Interviewer: What is the target, and where is the site?

Designer: It is a DNA-binding response regulator from Sphingomonadales. The site centres on a helix and neighbouring strands, where hydrophobic side chains lie among charged ones. All structures and outcomes here are computed predictions, and none is measured.

Interviewer: The target sequence is: MPTVDLLVTSPPGFAAQDVAPDGFELRLGRLDRAVPGDGPVWIALDWELEGETGLDRCKALRADPRYVRAHIVMLLPENSLDDARAALAAGANDAMLAPLDPDKLREQMEKLLPQQAQSAHGGRLQYGPLLVDCDAIQARWNGTLLQLPLNEFRLLYFLGCNANRVLSRNELIAGLGKDDQPIDERTVDVWVARLRRALAQAGAEGVVRTVRPLGYVLDLD

The starting minibinder, of 93 residues, is: ESLIIKDIRKLIKEFKEEFGDFDDSQRNRFDEMLELLDEMDDSDDKEEIKEYIEEIEEILEEMAELDEDFEDDYYEYVKLLKILLRMLEDSLN

Backbone model:
Amino acid sequence: MPTVDLLVTSPPGFAAQDVAPDGFELRLGRLDRAVPGDGPVWIALDWELEGETGLDRCKALRADPRYVRAHIVMLLPENSLDDARAALAAGANDAMLAPLDPDKLREQMEKLLPQQAQSAHGGRLQYGPLLVDCDAIQARWNGTLLQLPLNEFRLLYFLGCNANRVLSRNELIAGLGKDDQPIDERTVDVWVARLRRALAQAGAEGVVRTVRPLGYVLDLD
Amino acid sequence: ESLIIKDIRKLIKEFKEEFGDFDDSQRNRFDEMLELLDEMDDSDDKEEIKEYIEEIEEILEEMAELDEDFEDDYYEYVKLLKILLRMLEDSLN
């Protein structure tokens, strides 16, 4: 069973089993004492720390090679637009109201971990002219930024992780973490059409190929 | 008007203003979100407020499905709005 590290900056009010997402072994540790493994790293970062702010620590974490690709959730002391904006500007992926609700964190991990774990190297895919950066939610073709809605970005990432392999519509739905939803296979065709348009605008026509009746393939060789 | 609803309203208005240079049928969606916030502010029923939150989230998803550039161009606004809506929902517990 794959492992996720959850690192916290203050003693949690919960046990590891309270936040363990389905399909992962969760290792709960303290950020200042941890040696993270090779799998996904999540950090729950308090707004105030001893001797510094959480915002300053967040900026430092993004400069640290061990944590530059970690999923950072900033814990805000109150519901504040200015504080949420500052958290994202400092490099956090998300923000939640303190104290950390283990159920809400587990739900977010279950949604995001399948794709984070597939990356193996921090959610960045480089394959020939294709660069997909899941941390920045940006994709480029030969350096040209692709203008992709979030579902089409995720579709490109999953196709890229399985480059040169035909994937069925159901595999694509599952790969986007949507297999527990009543999604019509025609929705996949819409996503592919939008992805093709963005790729064509960057000069990458024809790289996503339809293989009837099987599905779709991203041709990178 | 609660402090969080005030912040959400401020964010939606800022988002609408940033969006406005490319006015189309989707501009009305911001006004729909603002109307839902007005209904939330008038409600004492937690389940009713949760339904309004879901309606705003649906409007965002529909905007993203109809305009391929929407989430890329406005990623921070969409992310902040989702963060604040989740915090509002959490405060109802």

What does p.Leu37Ile/p.Glu65Gly/p.Glu68Gly do to the binder?

Designer: These residues, in helix 2, helix 3 and a loop, make no steady target contact. The design is predicted to be neutral. The replacements make none either, and the start remains the working design.

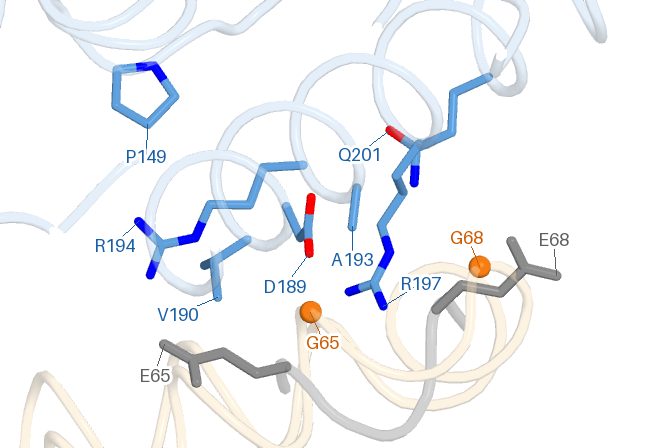
The p.Glu65Gly/p.Glu68Gly substitutions near target Pro149 and Arg194, with old side chains gray, new ones orange and target residues blue. Dashes in these pictures mark polar contacts in a single prediction; only those that persist from model to model count as bonds in the text.

Interviewer: And p.Leu80Tyr/p.Asp90Ala, in helix 4?

Designer: Leu80 nestles among target Leu81, Ala84, Arg85 and Leu88, while Asp90 pairs with target Lys104. The prediction is strongly deleterious, with no reliable placement of the binder. Crowding by tyrosine, the missing charge, or both could be responsible.

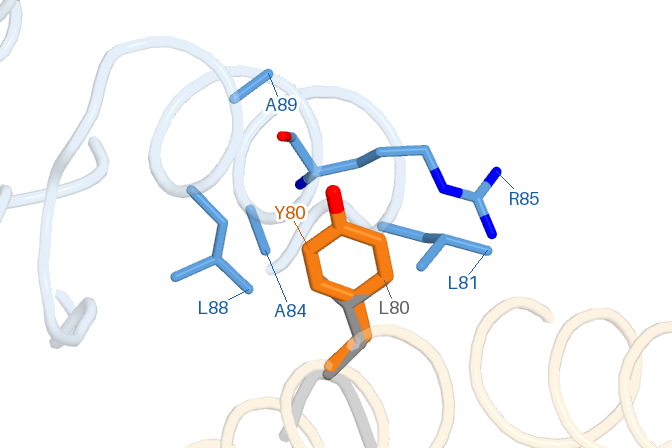
The p.Leu80Tyr substitution overlaid on the earlier pose, beside target Ala84 and Leu88.

Interviewer: What about p.Glu14Leu/p.Leu66Ala?

Designer: Glu14, in helix 1, forms a salt bridge with target Arg85; loop residue Leu66 has no steady partner. This is predicted to be deleterious. Neither replacement holds a contact, so the lost bridge is the likelier cause.

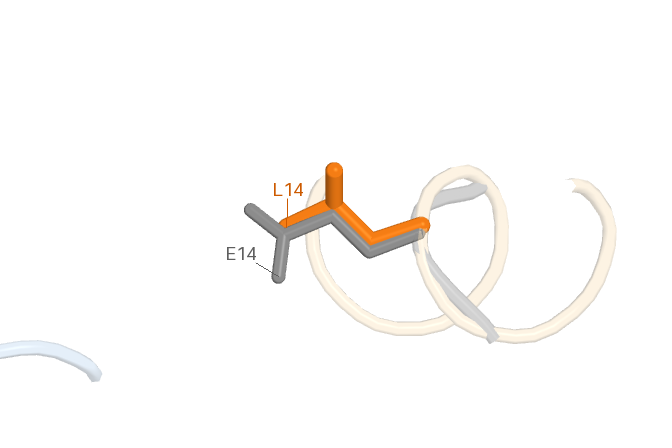
The p.Glu14Leu substitution, with the old binder overlaid on the new pose.

Interviewer: How does p.Asp7Asn/p.Met87Trp fare?

Designer: Asp7, in helix 1, touches target Leu81 and hydrogen-bonds to its backbone. Met87, in helix 4, lies against target Leu76, Asn79, Ala95 and Met96. The pair is predicted to be beneficial and becomes the working design. In a shifted pose, Asn7 keeps only the packing. Trp87 meets target Leu76, Asn79, Ala95 and Leu97, and hydrogen-bonds to the Ala95 backbone. Its broad ring and donor NH may suit this patch, though the substitutions are not separated.

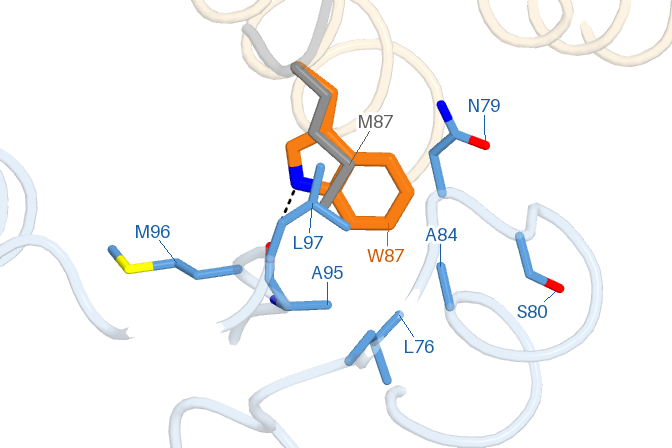
The p.Met87Trp substitution among target Leu76, Ala95 and Leu97.

Interviewer: What happens with p.Ile4Leu/p.Asp31Asn/p.Leu84Phe?

Designer: Ile4, in helix 1, touches target Asn79; Asp31, in helix 2, has no steady partner; Leu84, in helix 4, grazes target Leu81. The predicted effect is beneficial, and all three are carried forward. The pose shifts, Leu4 retains its partner, and Phe84 spans target Asn79, Leu81 and Ala84. Binder Leu3 and Asn7 now engage target Asn79, while binder Lys10 replaces Asn7 against target Leu81. Fuller packing plausibly explains the gain.

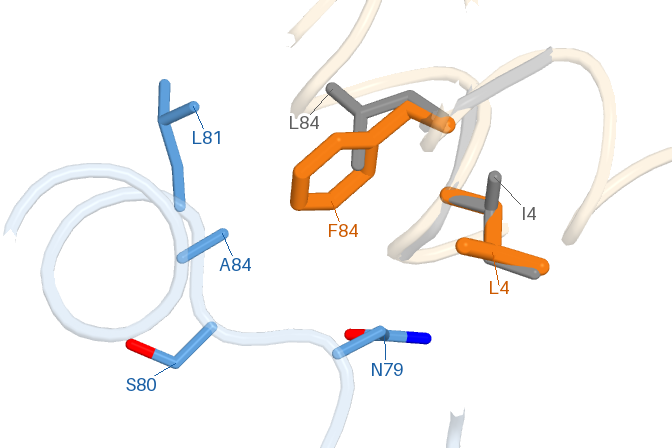
The p.Ile4Leu/p.Leu84Phe substitutions beside target Asn79, Leu81 and Ala84.

Interviewer: And p.Leu80Gln/p.Phe84Tyr?

Designer: Both old residues cover the patch around target Leu81 and Ala84. The design is predicted to be strongly deleterious, and no dependable complex emerges. Both substitutions add polar groups, which are probably costly to bury here.

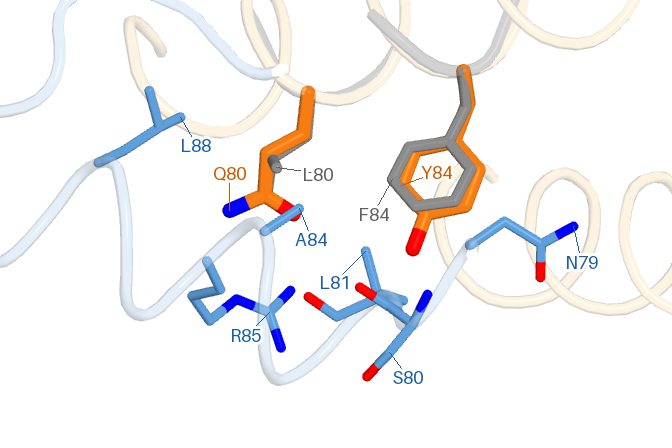
The p.Leu80Gln/p.Phe84Tyr substitutions overlaid on the earlier pose, near target Leu81 and Ala84.

Interviewer: What of p.Glu68Gly/p.Glu76Met/p.Lys79Asp?

Designer: Glu68 has no steady partner. In helix 4, Glu76 pairs with target Arg85, and Lys79 contacts target Leu88, Asn93 and Asp94. The prediction is neutral, so the working design stands. Met76 reaches target Leu88 and Ala89, but Asp79 only brushes Leu88. New packing may offset the lost salt bridges.

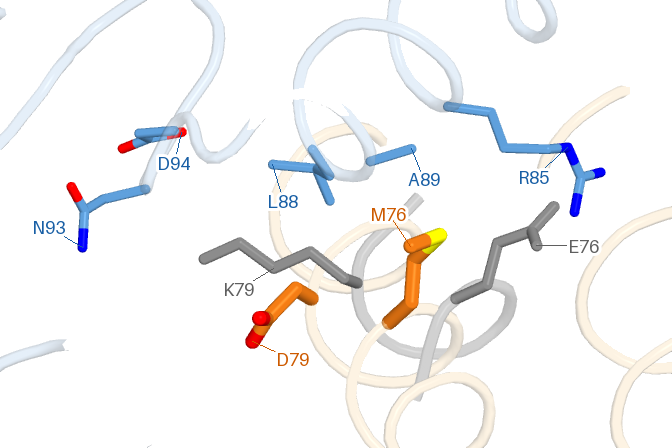
The p.Glu76Met/p.Lys79Asp substitutions near target Arg85, Leu88 and Asp94.

Interviewer: And p.Asp69Glu/p.Asp72Asn?

Designer: Neither loop residue Asp69 nor Asp72, in helix 4, steadily touches the target. These substitutions are predicted to be neutral and are not kept. Both positions remain unengaged.

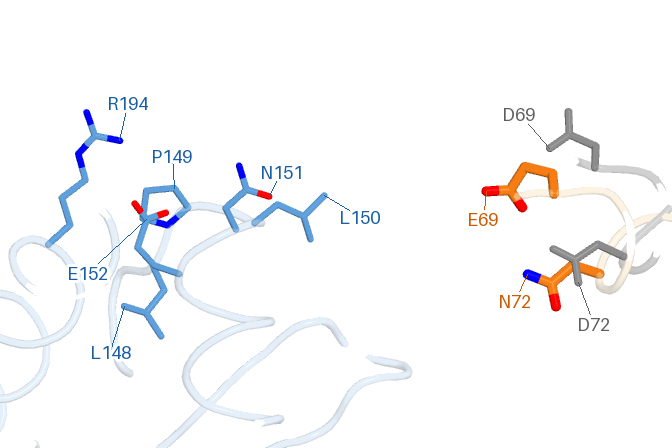
The p.Asp69Glu/p.Asp72Asn substitutions near target Pro149, Glu152 and Arg194.

Interviewer: What does p.Leu11Asn/p.Arg86Trp do?

Designer: Leu11, in helix 1, rests on target Leu81. Arg86, in helix 4, pairs with target Asp94 and hydrogen-bonds to the target's Ala95 backbone. A strongly deleterious effect is predicted, with no convincing pose. Lost hydrophobic cover and lost polar anchoring could each contribute.

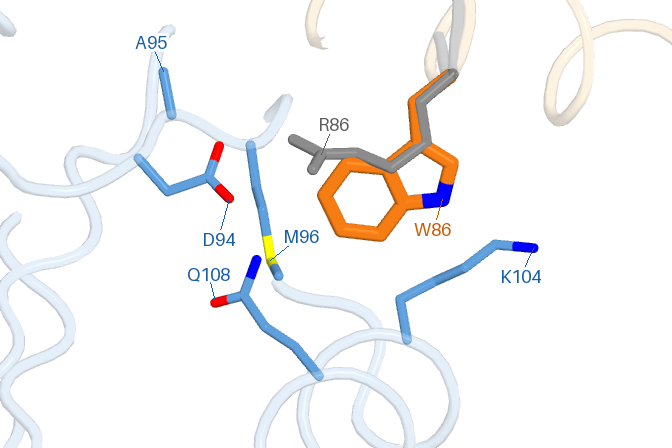
The p.Arg86Trp substitution overlaid on the earlier pose, beside target Asp94 and Ala95.

Interviewer: How about p.Glu68Ala/p.Arg86Ala?

Designer: Glu68 is unengaged, and Arg86 makes those same two links. This is predicted to be strongly deleterious. Ala68 grazes target Lys178, Ala86 holds no contact, and binder Trp87 loses its hydrogen bond. Since neutral designs have also replaced Glu68, losing arginine is the likelier cause.

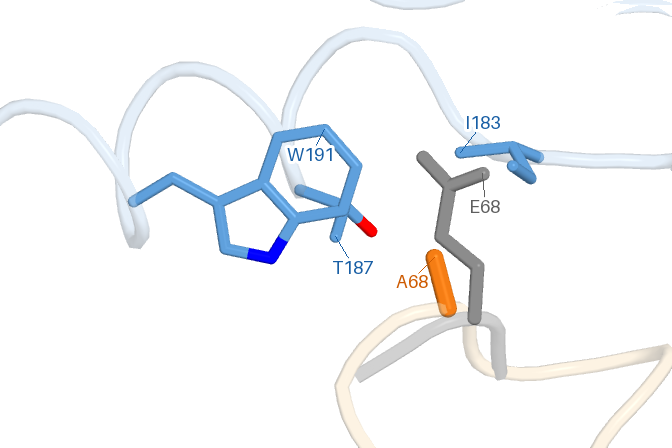
The p.Glu68Ala substitution with target Ile183, Thr187 and Trp191.

Interviewer: And p.Glu76Gln/p.Asp90His?

Designer: These acids pair with target Arg85 and Lys104, respectively. Replacing them is predicted to be deleterious. Gln76 hydrogen-bonds to the Arg85 backbone and His90 still touches Lys104, but both salt bridges vanish, as does that between binder Lys79 and target Asp94. Reduced charge pairing probably accounts for it.

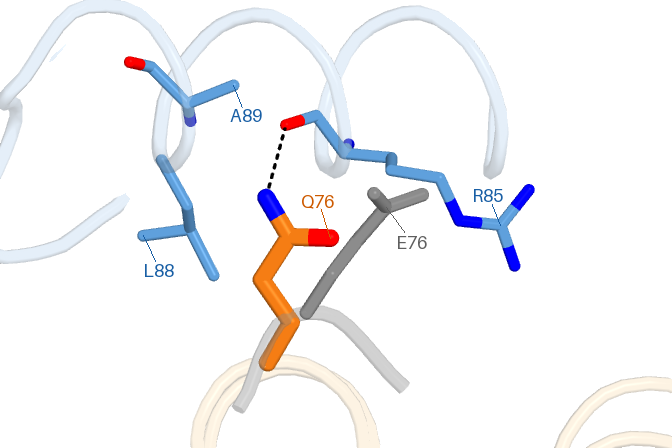
The p.Glu76Gln substitution beside target Arg85, Leu88 and Ala89.

Interviewer: What comes of p.Glu14Asp/p.Ile83Tyr?

Designer: Glu14 pairs with target Arg85, and Ile83, in helix 4, leans on target Leu88. The prediction is strongly deleterious, leaving the binder's position uncertain. Aspartate may be too short, or tyrosine too bulky.

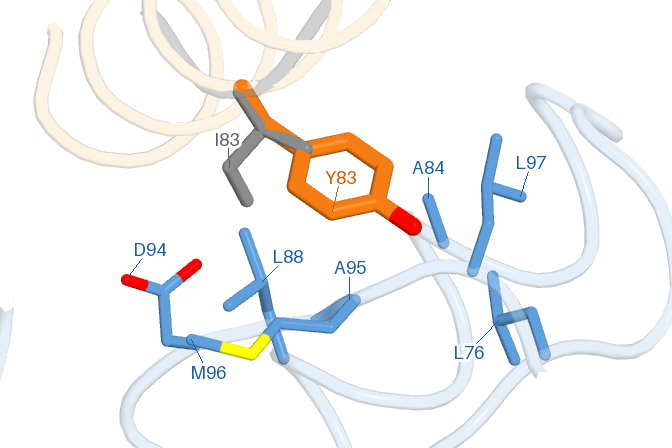
The p.Ile83Tyr substitution overlaid on the earlier pose, near target Leu88, Asp94 and Ala95.

Interviewer: And p.Glu71Gly/p.Glu76Met?

Designer: Loop residue Glu71 has no steady partner, while Glu76 pairs with target Arg85. Predicted to be beneficial, this becomes the working design. Met76 lies against target Leu88 and Ala89, and Gly71 skims target Leu148 and Pro149. Binder Asp67 gains salt bridges to target Arg154 and Lys178, and binder Phe70 a backbone hydrogen bond with target Leu150, although binder Lys79 leaves target Asp94. Glycine may let the loop settle onto this second surface, but neither substitution is tested alone.

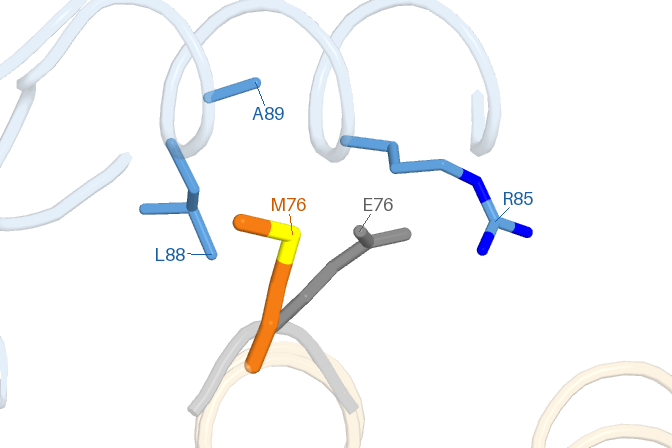
The p.Glu76Met substitution beside target Arg85, Leu88 and Ala89.

Interviewer: What about p.Asn7Leu/p.Arg86Glu/p.Asp90Glu?

Designer: Asn7 hydrogen-bonds to the target's Asn79 backbone, while Arg86 and Asp90 pair with target Asp94 and Lys104. The set is predicted to be strongly deleterious, and no trustworthy pose results. Glu86 could repel Asp94, though the other substitutions may contribute.

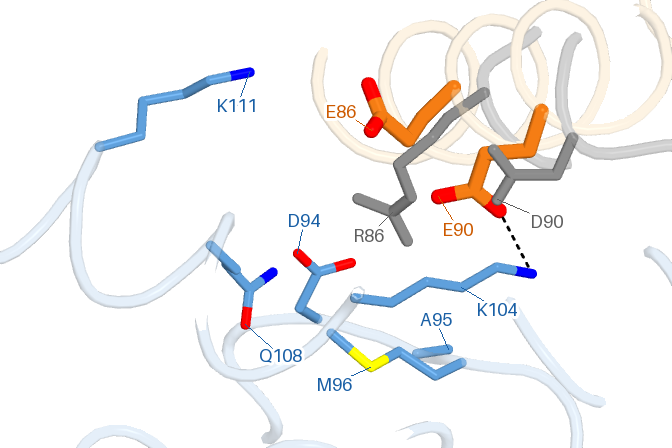
The p.Arg86Glu/p.Asp90Glu substitutions near target Asp94 and Lys104.

Interviewer: And p.Met76Arg/p.Tyr77Phe?

Designer: Met76 covers target Leu88 and Ala89, and its neighbour Tyr77 brushes target Arg85. The predicted effect is strongly deleterious. Arg76 keeps the packing and Phe77 holds no contact, while the pose shifts and helix 1 loses contacts with target Asn79. A positive charge near target Arg85 may be unwelcome, but the contacts do not settle the cause.

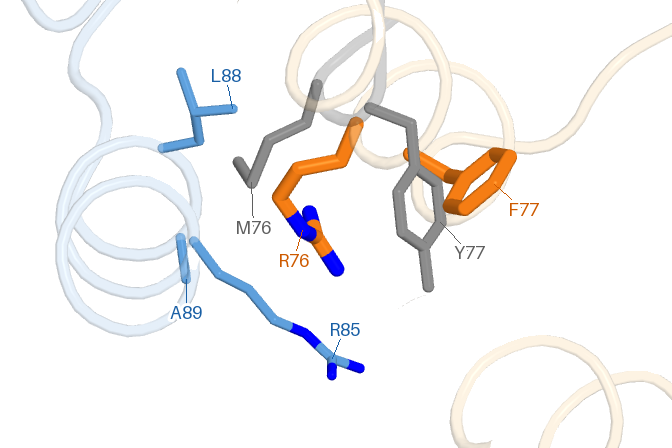
The p.Met76Arg/p.Tyr77Phe substitutions beside target Arg85, Leu88 and Ala89.

Interviewer: Which design is best overall?

Designer: The one carrying p.Ile4Leu/p.Asp7Asn/p.Asp31Asn/p.Glu71Gly/p.Glu76Met/p.Leu84Phe/p.Met87Trp. Together these are predicted to be strongly beneficial relative to the start, with a confidently modelled interface.

Its sequence is: ESLLIKNIRKLIKEFKEEFGDFDDSQRNRFNEMLELLDEMDDSDDKEEIKEYIEEIEEILEEMAELDEDFGDDYYMYVKLLKIFLRWLEDSLN

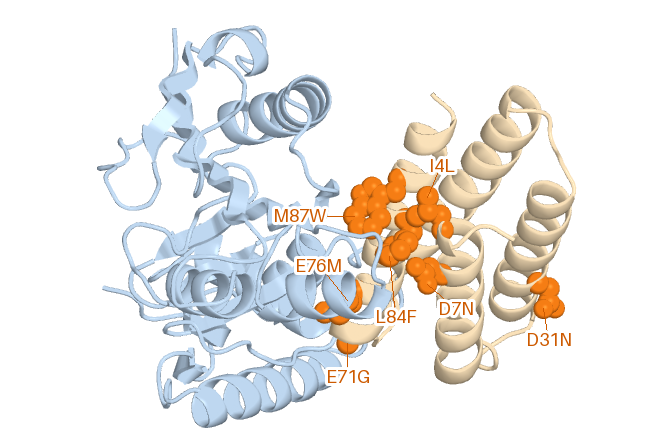
The final complex, with the target pale blue, the binder pale orange and side chains that differ from the start as orange spheres.

Interviewer: What does this target want from a binder?

Designer: The predictions favor a hydrophobic face on helix 4: aliphatic Met76, Leu80 and Ile83 around target Leu88, and aromatic Phe84 and Trp87 towards target Leu81 and Ala95. Helix 1 supports it, with Leu4 and Asn7 at target Asn79 and Leu11 at target Leu81. At the rim they favor complementary charges, with binder Glu14, Arg86 and Asp90 facing target Arg85, Asp94 and Lys104, and a loop that brings binder Asp67 to target Arg154 and Lys178.

Because the substitutions come in groups, single-position lessons are inferences. Still, the predictions disfavor designs that remove those rim charges, especially Arg86, put tyrosine at binder position 80 or 83, or add polar or charged groups to the hydrophobic face.